# Reading a Nanobody Interface, One Replacement at a Time

The target is a transposase from Candidatus Marsarchaeota, possibly one domain of it, and the binder is a nanobody.

Target sequence: MGVLETQLEVACKLYNTLLHAEQEEYEKNKHSMSRNEFRQLALDLRRRNPEFQALHSQVTQQVAERF
Starting binder sequence: QVQLQESGGGLVMTGGSLRLSCAVSGRTYGIFFRAWFRQAPGKEREFVSGMNWFDGTTYSADSVKDRFTISRDKTKNTVYLQMNSLKPEDTAVYYCAASLIVGAPGVDEVDFFDYWGQGTQVTVSS

Co-folded model of the target and the binder:
């Protein structure tokens, strides 16, 4: 148990949050979000949601890039 | 950027009804909460009703929960406020608000919201 497991849990939650946003956007607007849009959303989510601030901003962007 | 545009305000007699609409344009994704606030002259902006956009859970101020209903149309990316049994004390500028915050605690606070519309005037006359 430790920092790595906490980082992984937060990264997974961020990933799922991004996935929900992408699914909603595609369902409504038929818009597939670009890599830059995912990156920007991930950084916005980190800024506004303390639970995501456990991730360093570089790691946050790496989660977004998996899309 | 996220842009919010309210519509449906106007002048109405006591006891009447109005439906406010708020559409999202520009950046349309990553908005997890939407709400209505209002501000009467000389008063602080106050929470009216809000919702979790994805699961549909709603939150309303006690003063309006029996008369006002928040709803959504996901296909139009629009949130509504149905206002019934209107009273003169409901007179205010009504603002649409949206948030990047993903959890509900604090949804009734101004600082919870990241994006705001320009407001629409609702005037209830005797």
């Amino acid at each position: 148990m430790g920092v790595l497991e906490t980082q992984l849990e937060v990264a997974c939650k961020l990933y799922n949050t991004l996935l929900h946003a992408e699914q909603e956007e595609y369902e409504k607007n038929k818009h597939s979000m670009s890599r830059n849009e995912f990156r920007q959303l991930a950084l916005d989510l980190r800024r506004r949601n303390p639970e995501f601030q456990a991730l360093h901003s570089q790691v946050t962007q790496q989660v977004a890039e998996r899309f | 950027q996220v842009q919010l545009q309210e519509s449906g305000g106007g002048l109405v007699m006591t006891g009447g009804s109005l439906r406010l609409s708020c559409a999202v344009s520009g950046r349309t994704y990553g908005i997890f909460f939407r709400a209505w606030f209002r501000q009467a002259p000389g008063k602080e902006r106050e929470f009216v009703s809000g919702m979790n956009w994805f699961d549909g859970t709603t939150y309303s101020a006690d003063s309006v929960k029996d008369r006002f209903t928040i709803s959504r149309d996901k296909t139009k990316n629009t949130v509504y406020l149905q206002m019934n049994s209107l009273k003169p004390e409901d007179t205010a500028v009504y603002y649409c608000a949206a948030s990047l915050i993903v959890g509900a605690p604090g949804v009734d606070e101004v600082d919870f919201f990241d994006y705001w519309g320009q407001g629409t005037q609702v005037t209830v006359s005797s």

Every structure and every outcome below is a model's prediction, not an experimental result. Residues are numbered sequentially along each chain, not by an antibody scheme.

## Round 1: Glutamine in place of Phe112

The starting design is the first working design, the one each replacement is made on and judged against. Its Phe112 sits in the third binding loop, CDR3, where its backbone hydrogen-bonds to the target's Arg48. What happens if glutamine, polar and not aromatic, takes its place?

The variant is inferior by the score, so Phe112 stays. The model no longer places the complex with confidence, leaving no new contacts to read. Since any residue has a backbone, the lost aromatic side chain may matter, though the listed contacts don't show how.

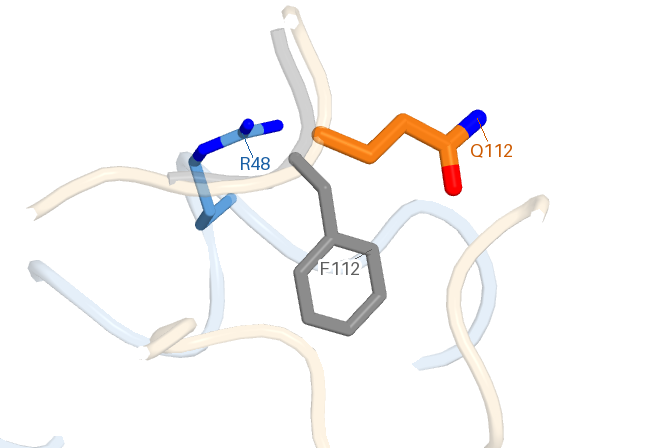
Glutamine in place of Phe112, with the old side chain in gray, the new one in orange and the target's Arg48 in blue. Dashes in these pictures mark polar contacts in a single prediction; a bond that most other predictions lack is treated as absent in the text.

## Round 2: Glutamate in place of Ile101

Ile101, also in CDR3, packs against the target's Arg48. Glutamate would put a negative charge beside that positive one. Does the swap pay?

It is inferior by the score, and the working design is unchanged. Opposite charges attract, so the contact alone would not predict this. The model gives no reliable arrangement for the variant, and the cause stays open.

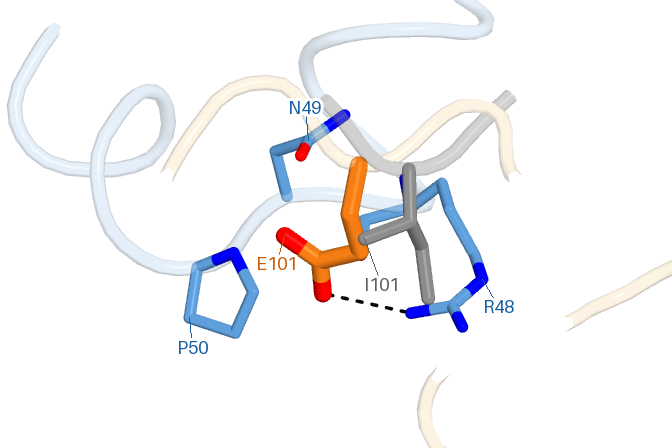
Glutamate in place of Ile101, shown with the target's Arg48, Asn49 and Pro50.

## Round 3: Threonine in place of Trp53

Trp53 is in the second binding loop, CDR2, and hydrogen-bonds to the target's Glu24. Threonine is far smaller. Can the interface spare the large aromatic ring?

It can: the variant is superior by the score and becomes the working design. Thr53 makes only marginal contact with the target's His20 and Glu24, but its neighbors rearrange. The binder's Phe54 now packs on His20 instead of Glu24, and the binder's Arg72 forms a salt bridge with Glu24, replacing the one from Lys74. Arg72 also comes near the target's Lys28, a like charge. Perhaps the smaller side chain leaves room for this rearrangement.

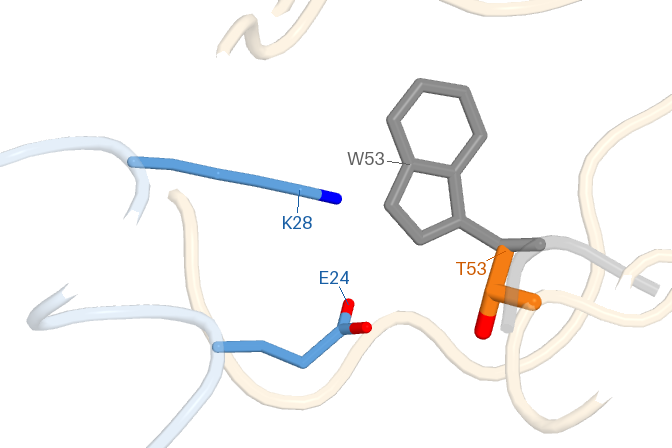
Threonine in place of Trp53, shown with the target's Glu24 and Lys28.

## Round 4: Leucine in place of Asp111

Asp111 in CDR3 touches the target only through its backbone, which hydrogen-bonds to Arg48. Does it matter if the charged side chain becomes a greasy one?

Hardly: the two are level by the score, and Asp111 is kept. Leu111 makes the same backbone hydrogen bond to Arg48. That suggests the side chain here contributes little to the predicted interface.

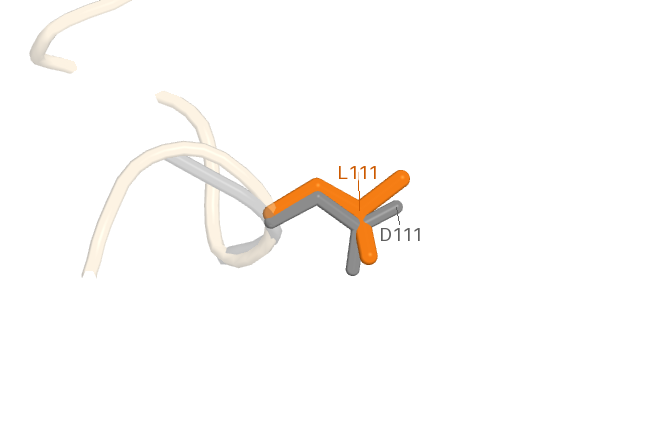
Leucine in place of Asp111, with no target residue close enough to be drawn.

## Round 5: Leucine in place of Phe32

Phe32 belongs to the first binding loop, CDR1. In the working design it packs on the target's Thr17, Ala21 and Leu45. Leucine is also hydrophobic, but smaller and without a ring. Is greasiness enough?

Apparently not, as the variant is inferior by the score and Phe32 remains. Leu32 packs only on Thr17. Elsewhere, the binder's Val102 gains packing on the target's Phe52, which does not make up the difference. The likely reason is that leucine is too small to cover what phenylalanine covers.

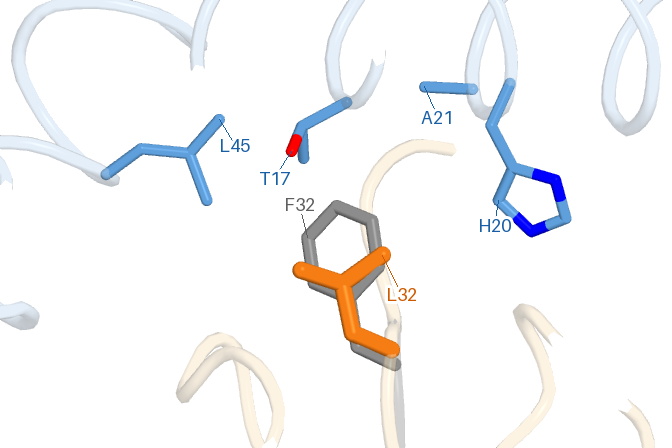
Leucine in place of Phe32, shown with the target's Thr17, His20, Ala21 and Leu45.

## Round 6: Leucine in place of Ile101

Position 101 returns, with Ile101 still packing on the target's Arg48. Leucine has the same atoms in a different branching pattern. Would the interface notice?

By the score the variant is level with the working design, which carries on unchanged. Leu101 packs on Arg48 just as isoleucine does. With size and polarity so well matched, that is unsurprising.

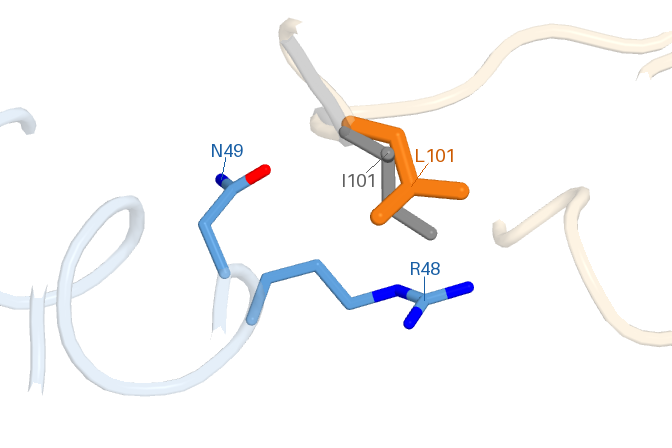
Leucine in place of Ile101, shown with the target's Arg48 and Asn49.

## Round 7: Proline in place of Gly30

Gly30 in CDR1 has no side chain beyond a hydrogen and only grazes the target's Ala21 and Leu41. Proline adds a little bulk and also stiffens the backbone. How does the loop take it?

Badly: the variant is far inferior by the score, and Gly30 stays. The model finds no placement it trusts. Glycine is the most flexible residue and proline among the most rigid, so the loop may be unable to keep its shape.

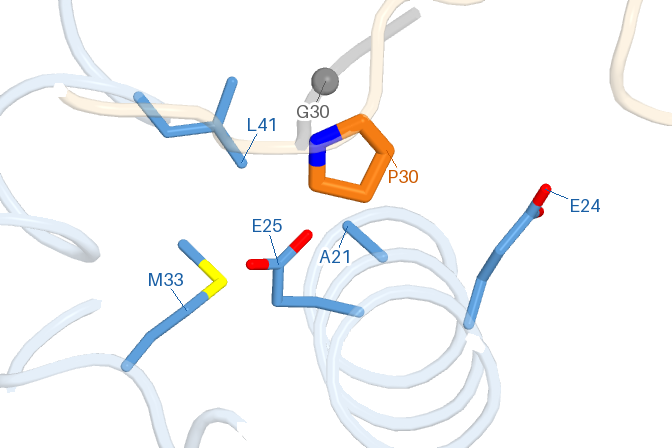
Proline in place of Gly30, shown with the target's Ala21, Glu24, Glu25, Met33 and Leu41.

## Round 8: Tyrosine in place of Asp114

Asp114, near the end of CDR3, packs on the target's Arg48 and forms a salt bridge with it. Tyrosine offers an aromatic ring but no negative charge. Is that a fair trade?

The variant is inferior by the score, so the aspartate is retained. No dependable pose emerges for the tyrosine version. Losing the charge that pairs with Arg48 is the likely cost.

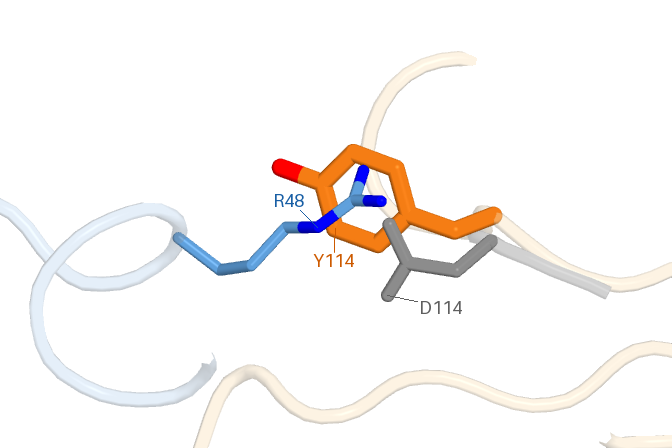
Tyrosine in place of Asp114, shown with the target's Arg48.

## Round 9: Histidine in place of Tyr29

Tyr29 in CDR1 has a wide reach, packing on the target's Glu25, His31, Met33, Glu37 and Leu41. Histidine keeps an aromatic ring, but a smaller and more polar one. Will it do the same work?

Not quite: the variant is inferior by the score, and Tyr29 holds its place. His29 still packs on Glu25, Met33, Glu37 and Leu41, but loses His31. Further off, the binder's Leu100 gains packing on Asp44 while Val102 loses Asn49. The smaller ring probably fills the site less well.

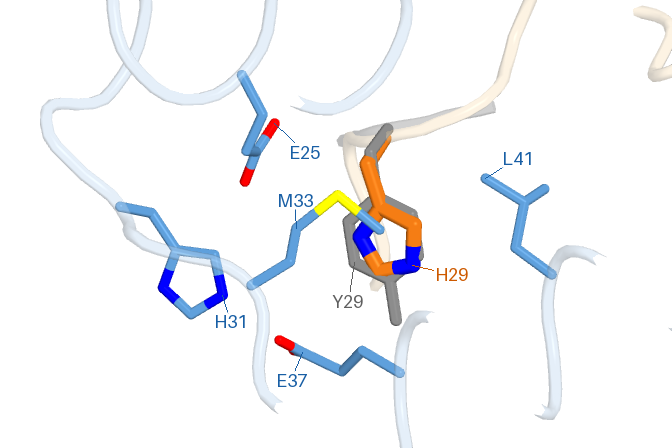
Histidine in place of Tyr29, shown with the target's Glu25, His31, Met33, Glu37 and Leu41.

## Round 10: Isoleucine in place of Arg27

Arg27, at the start of CDR1, forms a salt bridge with the target's Asp44. Isoleucine is hydrophobic and uncharged. Can the interface do without the pairing?

In this design the swap is inferior by the score, and Arg27 stays. The model offers no confident arrangement with isoleucine. The natural inference is that Asp44 loses its positively charged partner.

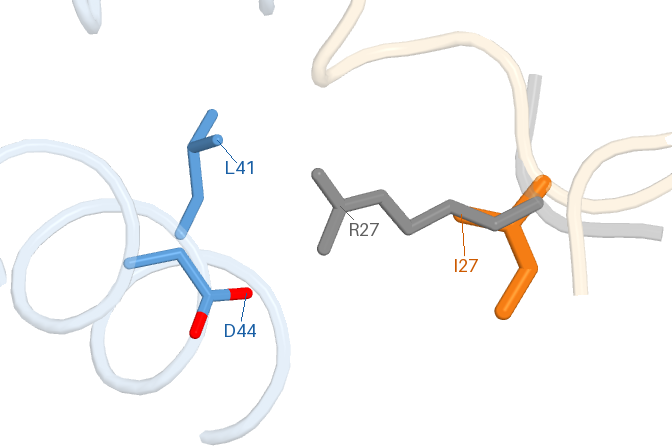
Isoleucine in place of Arg27, shown with the target's Leu41 and Asp44.

## Round 11: Valine in place of Thr53

Thr53, brought in earlier, makes slight contact with the target's His20 and Glu24. Valine is nearly the same size but has no hydroxyl group. Does that group earn its keep?

There is no sign of it: the variant is level by the score, and Thr53 is kept. Val53 makes slight contact with Glu24 alone. A small side chain seems to be sufficient here, polar or not.

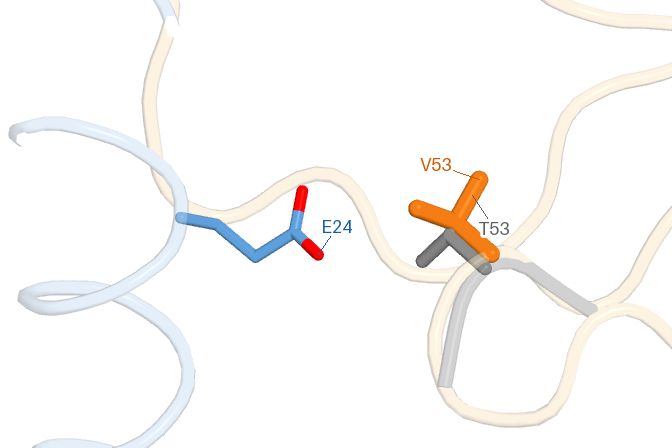
Valine in place of Thr53, shown with the target's Glu24.

## Round 12: Tryptophan in place of Phe112

Phe112 still hydrogen-bonds through its backbone to the target's Arg48. Glutamine was tried here before; tryptophan is larger, but aromatic. Does the position accept it?

It does, finishing level by the score, though with no gain to carry forward. Trp112 keeps the backbone hydrogen bond, and the binder's Leu100 adds packing on Asp44. Taken with the glutamine result, this hints that position 112 favors an aromatic residue.

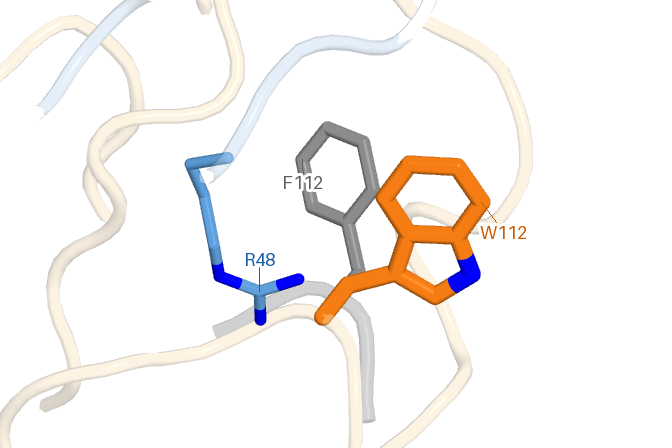
Tryptophan in place of Phe112, shown with the target's Arg48.

## Round 13: Valine in place of Phe32

Phe32 packs on the target's Thr17, Ala21 and Leu45. Leucine has already been tested here, and valine is smaller still. How much does the size of this side chain count?

A great deal, it seems: the variant is far inferior by the score, and Phe32 remains. The model cannot place the complex confidently. With leucine also losing ground, though less, the trend fits a site that needs bulk.

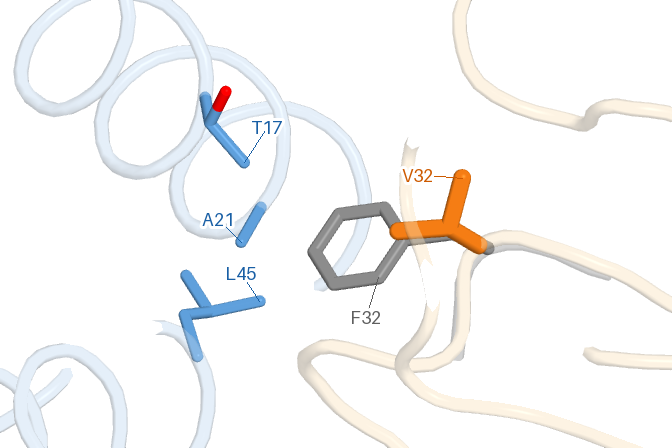
Valine in place of Phe32, shown with the target's Thr17, Ala21 and Leu45.

## Round 14: Arginine in place of Ile101

Ile101 packs on the target's Arg48. Arginine is long and flexible, but it brings a positive charge towards another positive charge. Which consideration prevails?

The variant is superior by the score and becomes the working design. Arg101 packs on Arg48 despite the like charges, and the binder's Val102 now packs on Phe52. The repulsion should count against the swap, so the contacts only partly explain the gain; the long side chain's packing may help.

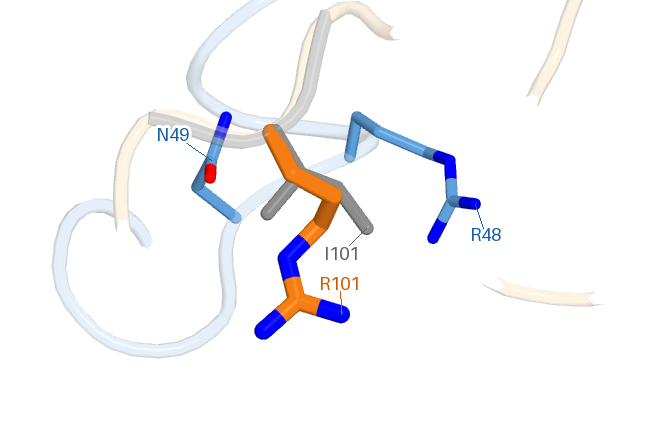
Arginine in place of Ile101, shown with the target's Arg48 and Asn49.

## Round 15: Isoleucine in place of Leu100

Leu100 in CDR3 packs on the target's Arg48, and its backbone hydrogen-bonds to Asn49. Isoleucine is equally hydrophobic but branches closer to the backbone. Is there anything to gain?

Nothing by the score, where the two are level, so Leu100 stays. Ile100 actually packs more widely, on Leu41, Asp44, Leu45 and Arg48, and keeps the backbone bond. Meanwhile, Val102 loses its packing on Asn49, which may offset the benefit.

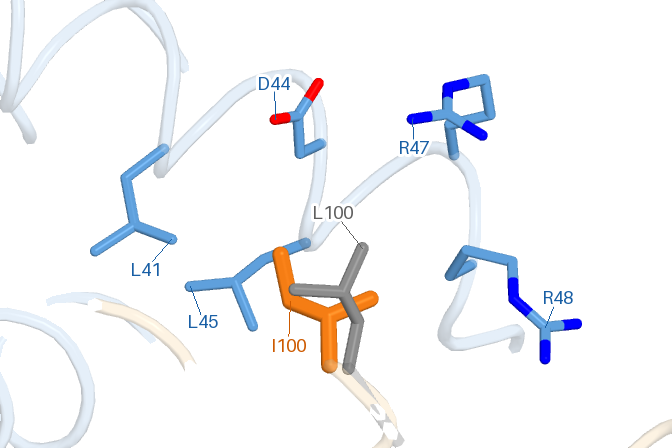
Isoleucine in place of Leu100, shown with the target's Leu41, Asp44, Leu45, Arg47 and Arg48.

## Round 16: Isoleucine in place of Phe54

Phe54 in CDR2 packs on the target's His20. Isoleucine is hydrophobic too, but has no ring. Does this position need one, as position 32 appears to?

Evidently not: the variant is level by the score, and the working design stands. Ile54 packs on His20 as well. A hydrophobic side chain of moderate size seems to suffice.

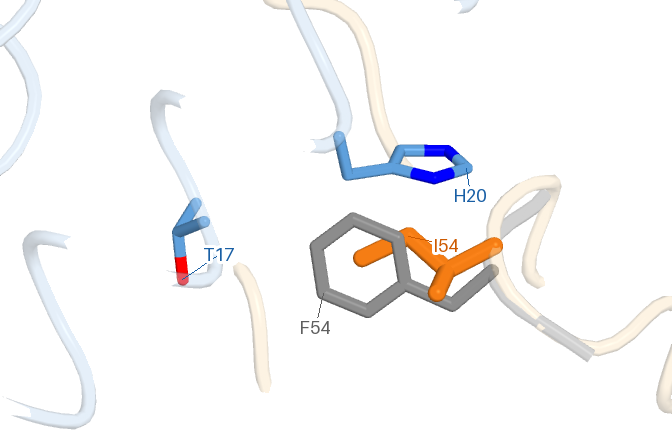
Isoleucine in place of Phe54, shown with the target's Thr17 and His20.

## Round 17: Isoleucine in place of Thr28

Thr28 in CDR1 hydrogen-bonds to the target's Glu25 and Asn29. Isoleucine is bulkier and cannot form side-chain hydrogen bonds. Can packing stand in for them?

The variant is inferior by the score, so Thr28 is retained. Ile28 packs on Glu25, but both hydrogen bonds are gone. A greasy side chain is a poor match for such polar neighbors, which probably accounts for the loss.

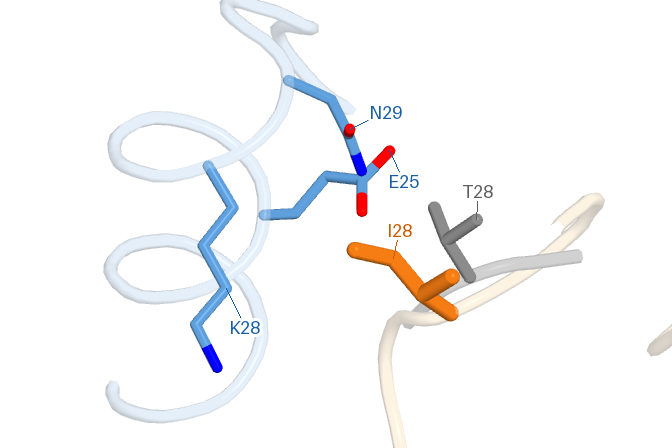
Isoleucine in place of Thr28, shown with the target's Glu25, Lys28 and Asn29.

## Round 18: Tyrosine in place of Gly30

Gly30 only grazes the target's Ala21 and Leu41. Proline was tried here earlier; tyrosine brings a large aromatic ring and a hydroxyl group, without proline's rigidity. Can the loop make use of them?

Yes: the variant is superior by the score and becomes the working design. Tyr30 packs on Leu41 and Asp44 and hydrogen-bonds to Asp44. Leu100 gains packing on Asp44 and Leu45, while Arg27 gives up its salt bridge with Asp44 and Tyr29 its packing on Leu41. The new side chain's mix of ring and polar group probably more than repays those losses.

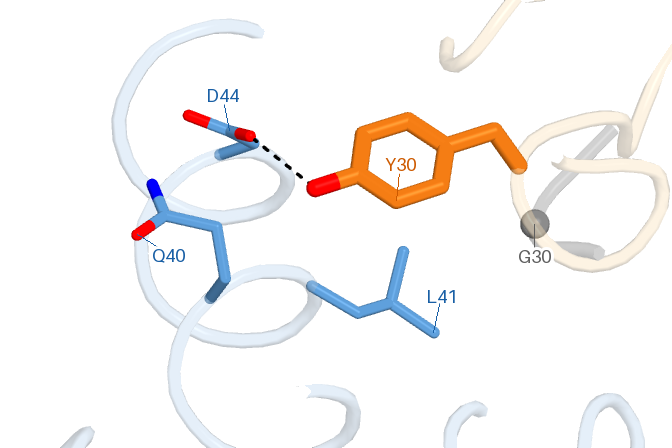
Tyrosine in place of Gly30, shown with the target's Gln40, Leu41 and Asp44.

## The best design

The best design is this last one, carrying threonine at 53, arginine at 101 and tyrosine at 30. It is far superior to the starting design by the score, and its interface is modelled with confidence. Whether it really binds is unknown.

Best binder sequence: QVQLQESGGGLVMTGGSLRLSCAVSGRTYYIFFRAWFRQAPGKEREFVSGMNTFDGTTYSADSVKDRFTISRDKTKNTVYLQMNSLKPEDTAVYYCAASLRVGAPGVDEVDFFDYWGQGTQVTVSS

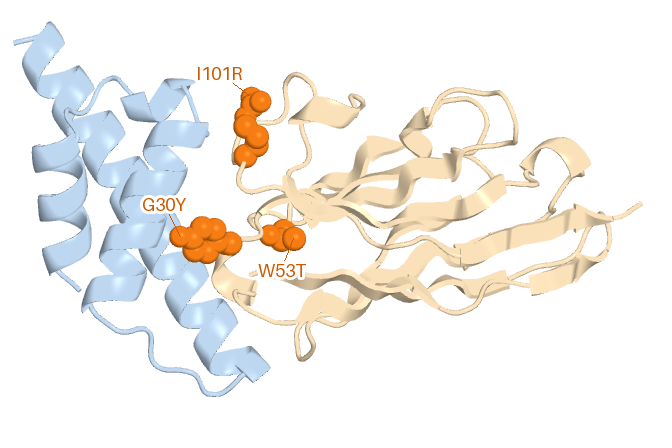
The whole complex, with the target in pale blue, the binder in pale orange and the side chains that differ from the start as orange spheres.

## What this target wants from a binder

The predictions favor a CDR1 that does much of the work. Position 32 wants a large aromatic side chain against Thr17, His20, Ala21 and Leu45; leucine and valine both fall short. Position 29 favors tyrosine over histidine, and position 28 favors a small polar residue that can hydrogen-bond to Glu25 and Asn29. At position 30, tyrosine makes good use of Leu41 and Asp44, while proline is best avoided. Arg27 looked valuable when it paired with Asp44, but it loses that contact once Tyr30 arrives, so its present worth is untested.

In CDR2, a small residue at 53 is favored over tryptophan, and a hydrophobic one at 54 meets His20. Nearby, the framework's Arg72 pairs with Glu24.

CDR3 gathers around Arg48. The predictions favor keeping the negative charge at 114 and an aromatic residue at 112. Position 101 accepts isoleucine or leucine, does better with arginine and worse with glutamate, a pattern that simple charge pairing with Arg48 does not explain. Leucine and isoleucine serve equally at 100, and the side chain at 111 seems to matter little, as its contact comes from the backbone.

The broader lesson is to match each side chain to its neighbors: bulk where the target is greasy, hydrogen-bonding groups or opposite charge where it is polar, and no added stiffness in a loop that may need to flex.